Binder edits against a hemerythrin-like domain-containing protein

The target is a hemerythrin-like domain-containing protein from Actinomycetes: MAWYDEMQAVHGRLRRALELVRDTAHDDDPNPSDPGTDLLVYCRGFCTALTRHHTAEDAVLFPELERRHPNLADVLRRLRQDHGMIAYLVADLEHALDRATDPAASRDAVVRHLDGVGAIMESHFRYEERALGGVLAALDLRAPRRDVLGPL

Starting minibinder: MSRRTRERFRRMRREMRPVINAFFERVYGPKNRDNSPAARRRKLALLQELFIALLAEFFAREDALA

In silico complex, binder last:
Amino acid sequence: MAWYDEMQAVHGRLRRALELVRDTAHDDDPNPSDPGTDLLVYCRGFCTALTRHHTAEDAVLFPELERRHPNLADVLRRLRQDHGMIAYLVADLEHALDRATDPAASRDAVVRHLDGVGAIMESHFRYEERALGGVLAALDLRAPRRDVLGPL
Amino acid sequence: MSRRTRERFRRMRREMRPVINAFFERVYGPKNRDNSPAARRRKLALLQELFIALLAEFFAREDALA
């Protein structure tokens, strides 16, 4: 299995999920039944999928890479630090979703947090792919993709 | 974002809306009023599984169109 291609595919799906959430936040469909519920569902789905992706990398992928390539220890530590920062931003986004005093104000807060998560996520994905690309292309790891890279 | 992508997102949201509505009625509706901390944790876990399933369904449909 070409793990570099699999990582790029999961990152692509997470980028598309983010696009779906952004579109949902700005949906002006002439006949919406309940646009607030859609935003809650898709935004939490994105947050869960992103979190499980990084949890799988931290638990399965990165330990295997470090064992095979001890010289990557500093790169992998930085990537885990990125995952911690993203987890913090995801928690802030989820907190913004839980506030329901004003639907319009809640949506604006969600959009602001989505932009923050998105910018950091994109920077992280680009660095990760650059830093690990060659090692992932040569990686002979026999495990289910979901266990290594998460559910998307 | 392209107009085709926005149209696909809108179609997906419309198609999934009955599933989402049925889930909320079953899990958060008047027939399930237990809001203890343990019940709230269980409801959140169910919601997370719904979220992943909806995204997985979306990408399965996208892959079938490619």
């Amino acid at each position: 299995m070409a793990w570099y291609d699999e990582m790029q595919a999961v990152h692509g799906r997470l980028r598309r999920a983010l696009e779906l959430v952004r579109d949902t936040a700005h949906d002006d469909d002439p006949n919406p039944s309940d646009p607030g519920t859609d935003l809650l569902v898709y935004c939490r789905g994105f947050c869960t999928a992103l979190t499980r992706h990084h949890t799988a990398e931290d638990a399965v992928l990165f330990p295997e890479l470090e064992r095979r390539h001890p010289n990557l220890a500093d790169v992998l530590r930085r990537l885990r630090q990125d995952h911690g920062m993203i987890a913090y931003l995801v928690a802030d986004l989820e907190h913004a979703l839980d506030r329901a005093t004003d639907p319009a104000a809640s949506r604006d807060a969600v959009v602001r947090h989505l932009d923050g998560v998105g910018a950091i996520m994109e920077s992280h994905f680009r660095y990760e792919e650059r830093a690990l690309g060659g090692v992932l292309a040569a990686l002979d790891l026999r495990a289910p993709r979901r266990d290594v890279l998460g559910p998307l | 974002m392209s107009r085709r992508t926005r149209e696909r997102f809108r179609r997906m949201r419309r198609e999934m809306r009955p599933v989402i509505n049925a889930f909320f009625e079953r899990v958060y509706g008047p027939k399930n009023r237990d809001n203890s901390p343990a019940a709230r944790r269980r409801k959140l876990a169910l919601l997370q599984e719904l979220f992943i399933a909806l995204l997985a369904e979306f990408f399965a449909r996208e892959d079938a169109l490619a």

All structures here, and every gain, loss or tie, are computational estimates rather than measurements.

1. Arg13His + Glu62Tyr. On binder helix 1, Arg13 salt-bridges target Asp23 and Asp27, hydrogen-bonds to Thr24 and touches Asp38 and Tyr42. On helix 2, Glu62 pairs with target Arg16. Predicted affinity falls sharply relative to the starting design. No reliable pose emerges, so contacts cannot apportion the blame.

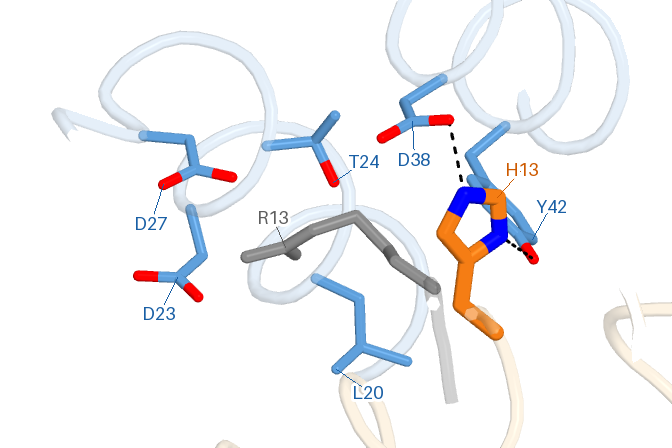
Arg13His, with the old side chain gray, the new one orange and target residues, including Asp23, Asp27 and Tyr42, blue. These views use one predicted model apiece and draw its polar contacts as dashes; the text counts only contacts that most of the models share.

2. Glu62Lys + Asp63Asn. These helix 2 acids pair with target Arg16 and Arg13, respectively. The edits make predicted binding weaker. Lys62 sits against target Arg16 and Asn63 has no lasting partner, so repulsion and lost salt bridges probably both contribute.

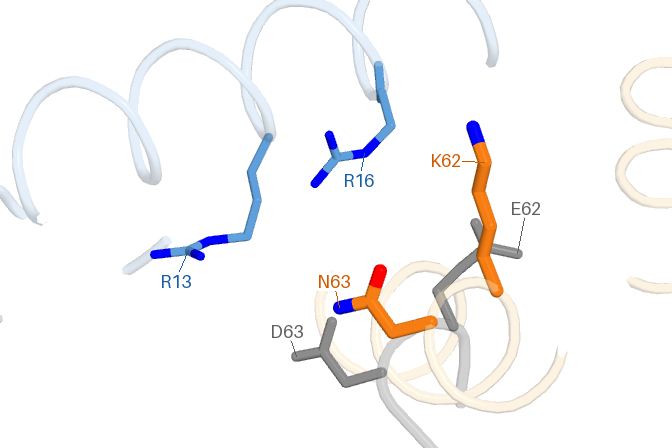
Glu62Lys + Asp63Asn with target Arg13 and Arg16.

3. Arg14Tyr + Phe51Lys. Arg14 on helix 1 pairs with target Asp29, while Phe51 on helix 2 covers target Val41, Arg44 and Gly45. The variant is predicted to associate far less readily than the running best. Its placement is uncertain. A lysine near target Arg44 could be unfavorable, but neither edit is isolated.

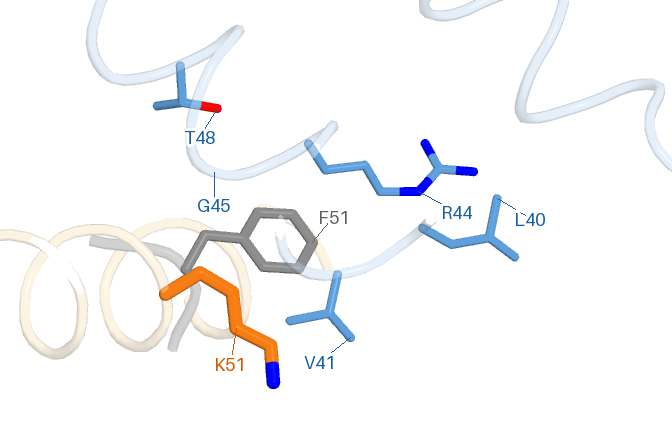
Phe51Lys with target Val41, Arg44 and Gly45.

4. Arg13Leu. This replaces only the binder arginine that bridges target Asp23 and Asp27. Modelled affinity drops far below the running best. Leu13 keeps just target Tyr42, and binder Arg14 loses target Asp29. A hydrophobic side chain apparently cannot satisfy this acidic patch.

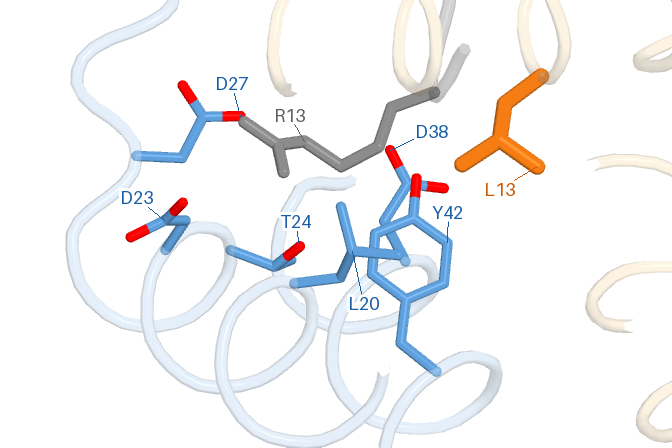
Arg13Leu with target Asp23, Asp27 and Tyr42.

5. Arg13Ser. The same arginine, with its two salt bridges, gives way to a small hydroxyl side chain. This makes computed binding weaker. Ser13 touches target Tyr42 and hydrogen-bonds to Asp38, while binder Arg10 picks up target Asp23. That partial compensation may explain why serine costs less than leucine.

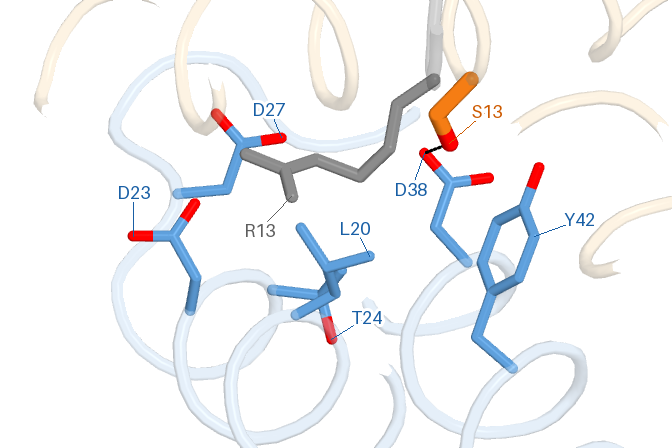
Arg13Ser with target Asp23, Asp38 and Tyr42.

6. Leu55Glu. This helix 2 leucine rests against target Ala17, Gly45 and Leu152. The variant is expected to associate less readily than the running best. Glu55 finds no stable contact, and the binder shifts, losing salt bridges to target Asp29 and Arg16. This nonpolar surface probably cannot repay the cost of stripping water from a carboxylate.

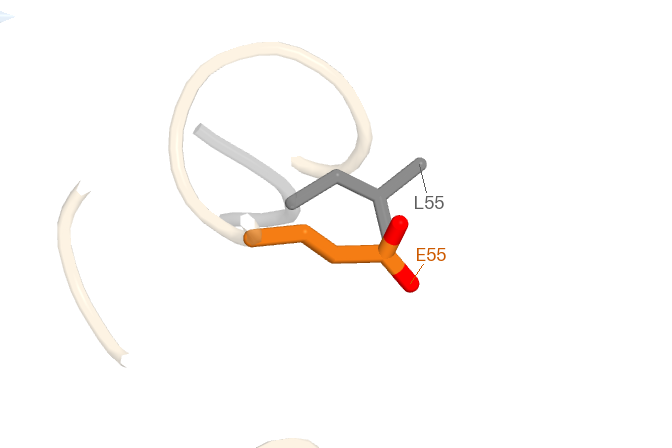
Leu55Glu, with the old binder overlaid on the new pose.

7. Phe59Leu + Asp63Glu. Near the end of helix 2, Phe59 touches target Arg13, Arg16, Ala17 and Leu152, and Asp63 pairs with target Arg13. Predicted affinity increases, and this becomes the running best. Leu59 keeps all those partners except Leu152, while Glu63 only grazes target Arg13. The contacts do not explain the gain.

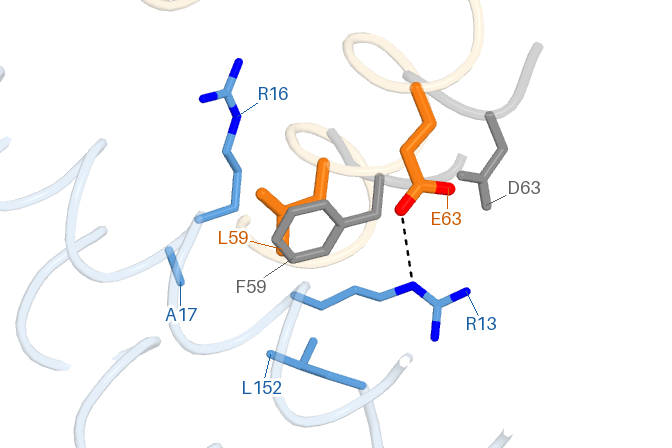
Phe59Leu + Asp63Glu with target Arg13, Arg16, Ala17 and Leu152.

8. Arg17Glu + Glu63Met. Arg17 on helix 1 pairs with target Asp38 and hydrogen-bonds to Ser33, while Glu63 brushes target Arg13. The edits make modelled binding much weaker. Met63 leans on target Arg13, Glu17 has no steady partner, and the pose shifts. An acid facing target Asp38 is a plausible cause, though it is not tested alone.

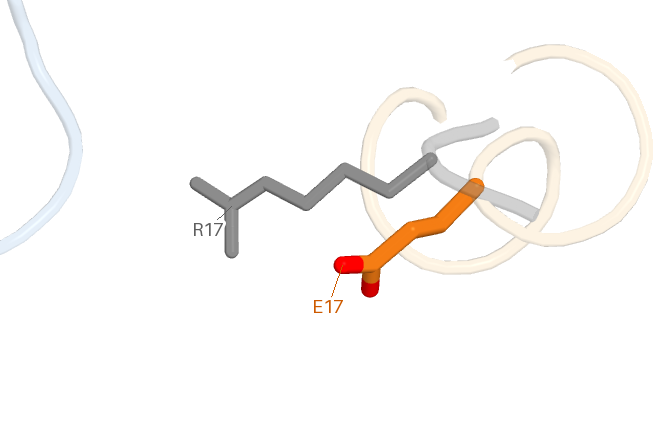
Arg17Glu, with the old binder overlaid on the new pose.

9. Arg6Val + Phe9Ile. Early in helix 1, Arg6 skims target Asp23, and Phe9 lies across target Glu19, Leu20 and Asp23. The variant is predicted to associate much less readily than the running best. Both positions keep their partners, but binder Arg13 loses its contact with target Tyr42 and its hydrogen bond to Thr24 while gaining a bridge to Asp38. Two beta-branched residues may unsettle the helix.

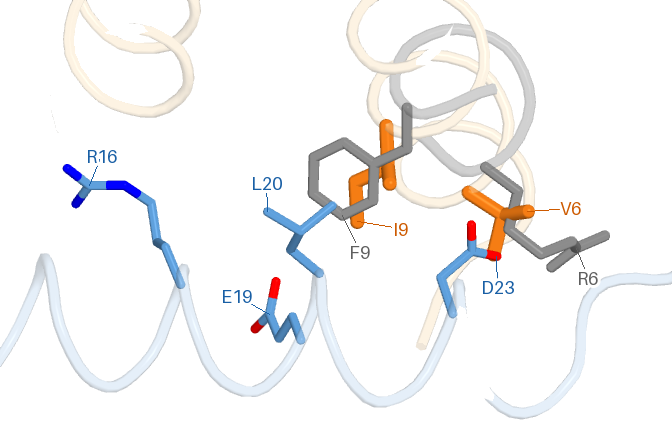
Arg6Val + Phe9Ile with target Glu19, Leu20 and Asp23.

10. Met12Phe. In the running best, this helix 1 methionine has no persistent target contact. Computed affinity increases, and the edit is carried forward. Phe12 reaches target Leu20 and Tyr42, suggesting that a rigid ring covers hydrophobic surface that the flexible methionine leaves unused.

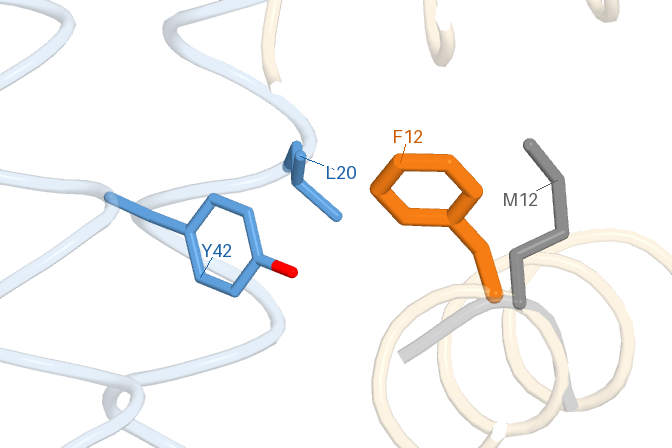
Met12Phe with target Leu20 and Tyr42.

11. Glu49Asp + Leu59Asp. On helix 2, Glu49 bridges target Arg52 and Arg146, and Leu59 touches target Arg13, Arg16 and Leu152. The pair makes predicted binding weaker. Asp49 loses both bridges, presumably through its shorter reach. Asp59 gains one to target Arg16, which seems insufficient to offset those losses and the missing leucine packing.

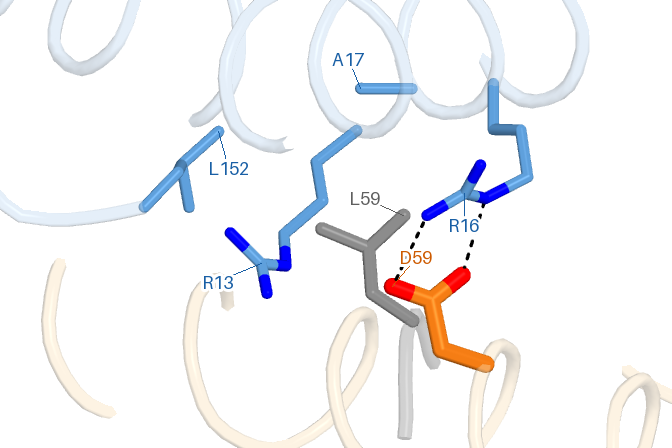
Leu59Asp with target Arg13, Arg16 and Leu152.

12. Arg13Asn + Arg17Asn. Between them, these binder arginines pair with target Asp23, Asp27 and Asp38. The variant is expected to associate far less readily than the running best. Asn13 hydrogen-bonds to target Asp38 and Tyr42, while Asn17 holds nothing consistently. Short, neutral amides look like poor substitutes for long, charged side chains here.

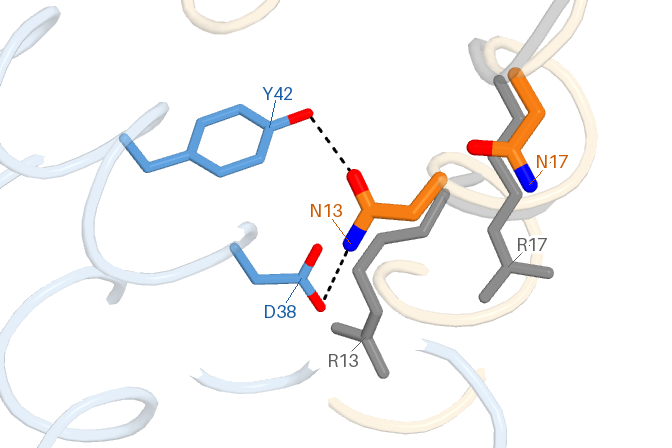
Arg13Asn + Arg17Asn with target Asp38 and Tyr42, the old binder overlaid on the new pose.

13. Arg13Lys. The binder arginine again starts out bonded to target Asp23, Thr24 and Asp27. Predicted affinity roughly matches the running best, which keeps its arginine. Lys13 preserves both salt bridges and the hydrogen bond, implying that reach and positive charge matter more than the guanidinium group itself.

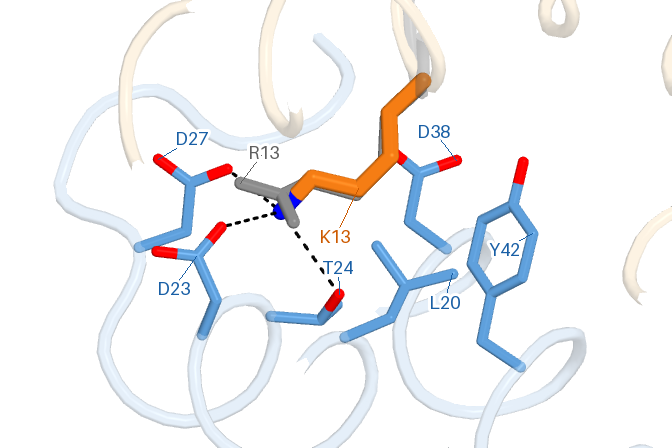
Arg13Lys with target Asp23, Thr24 and Asp27.

14. Arg13Trp + Glu63Trp. Binder Arg13 occupies the acidic patch, and Glu63 now pairs with the target's own Arg13. The edits make computed binding much weaker. In a shifted pose, Trp13 touches target Val41 and Tyr42 and hydrogen-bonds to Asp38, while Trp63 meets target Arg16. Added bulk apparently cannot replace the lost charge pairs.

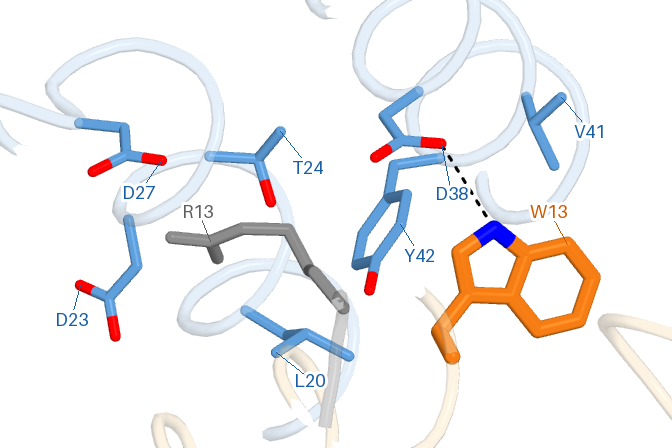
Arg13Trp with target Asp38, Val41 and Tyr42.

15. Arg14Tyr + Ile20Phe. On helix 1, Arg14 only just reaches target Asp29, and Ile20 contacts target Val41. The variant is predicted to associate about as readily as the running best and is not kept. Tyr14 hydrogen-bonds to target Asp29, and Phe20 spreads over target Thr37, Asp38 and Val41, gains perhaps offset by lost helix 2 contacts. Tolerance of Tyr14 here points toward Lys51 as the trouble in variant 3.

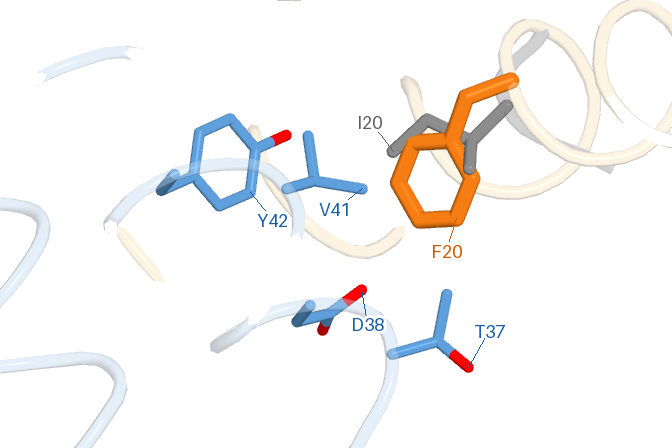
Ile20Phe with target Thr37, Asp38 and Val41.

16. Glu49Tyr + Ile52Val. On helix 2, Glu49 bridges target Arg52 and Arg146, and Ile52 touches target Thr48, Ala49 and Pro151. Modelled affinity is about level, so the running best stands. Tyr49 has no regular partner, while Val52 retains target Thr48 and Pro151. The Glu49 bridges seem dispensable, making Asp59 the likelier problem in variant 11.

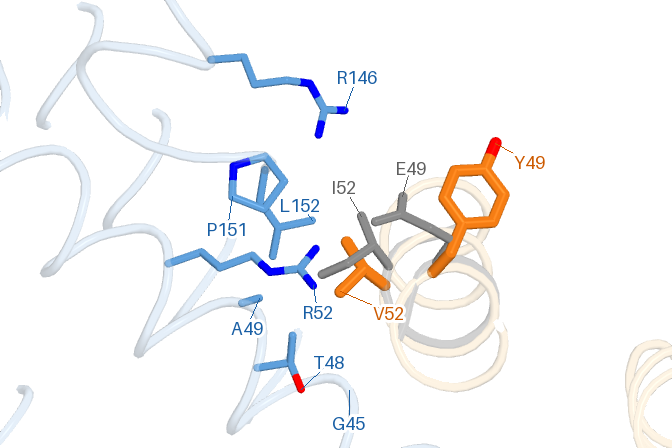
Glu49Tyr + Ile52Val with target Thr48, Arg52, Arg146 and Pro151.

17. Gln48Glu + Phe51Gly. On helix 2, Gln48 touches target Thr48 and hydrogen-bonds to Arg52, while Phe51 covers target Val41, Arg44 and Gly45. Together the edits make predicted binding stronger, and both are kept. Glu48 lies against target Arg44 and hydrogen-bonds to Thr48, despite the nearby negative charge of target Glu94. Gly51 makes only faint contact. Removing the ring may let the helix settle differently, but neither edit can be credited alone.

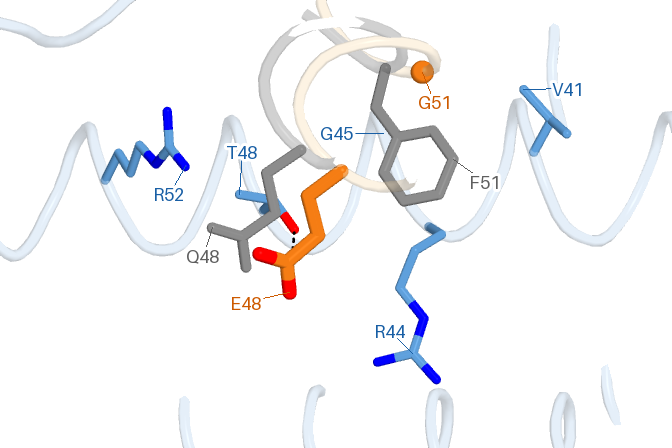
Gln48Glu + Phe51Gly with target Val41, Arg44, Gly45 and Thr48.

The overall best is variant 17, which carries Met12Phe + Gln48Glu + Phe51Gly + Phe59Leu + Asp63Glu and is predicted to bind far better than the start: MSRRTRERFRRFRREMRPVINAFFERVYGPKNRDNSPAARRRKLALLEELGIALLAEFLAREEALA

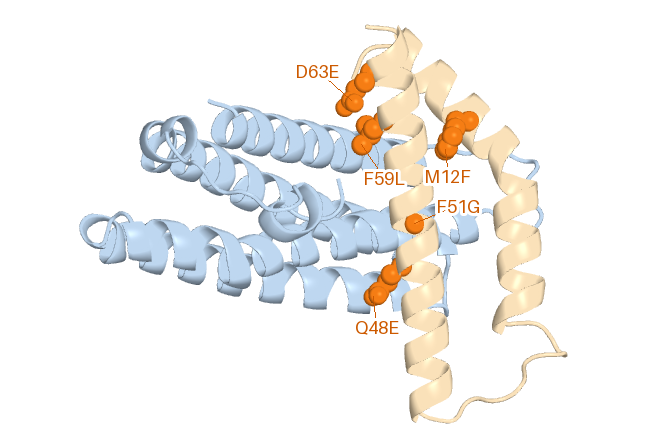
The final complex, with the target pale blue, the binder pale orange and side chains that differ from the start as orange spheres.

The predictions favor a binder that presents long, positive side chains to target Asp23, Asp27 and Asp38. Binder position 13 is the clearest case: arginine or lysine serves, and every variant with a neutral residue there fares worse. Binder Arg17 also looks worth keeping, although it is only changed alongside other edits.

They also favor hydrophobic cover around target Ala17, Leu20 and Tyr42, supplied by binder Phe12 and Leu55, and probably Phe9 and Leu59. On the evidence of paired edits, acids at binder positions 62 and 63 suit target Arg16 and Arg13, and binder Glu48 with Gly51 suits the surface around target Arg44 and Thr48. Binder positions 14, 20, 49 and 52 allow some latitude. Avoid an acid at 55 and, less certainly, acids at 17 or 59, lysine at 51 or 62, and beta-branched residues at both 6 and 9.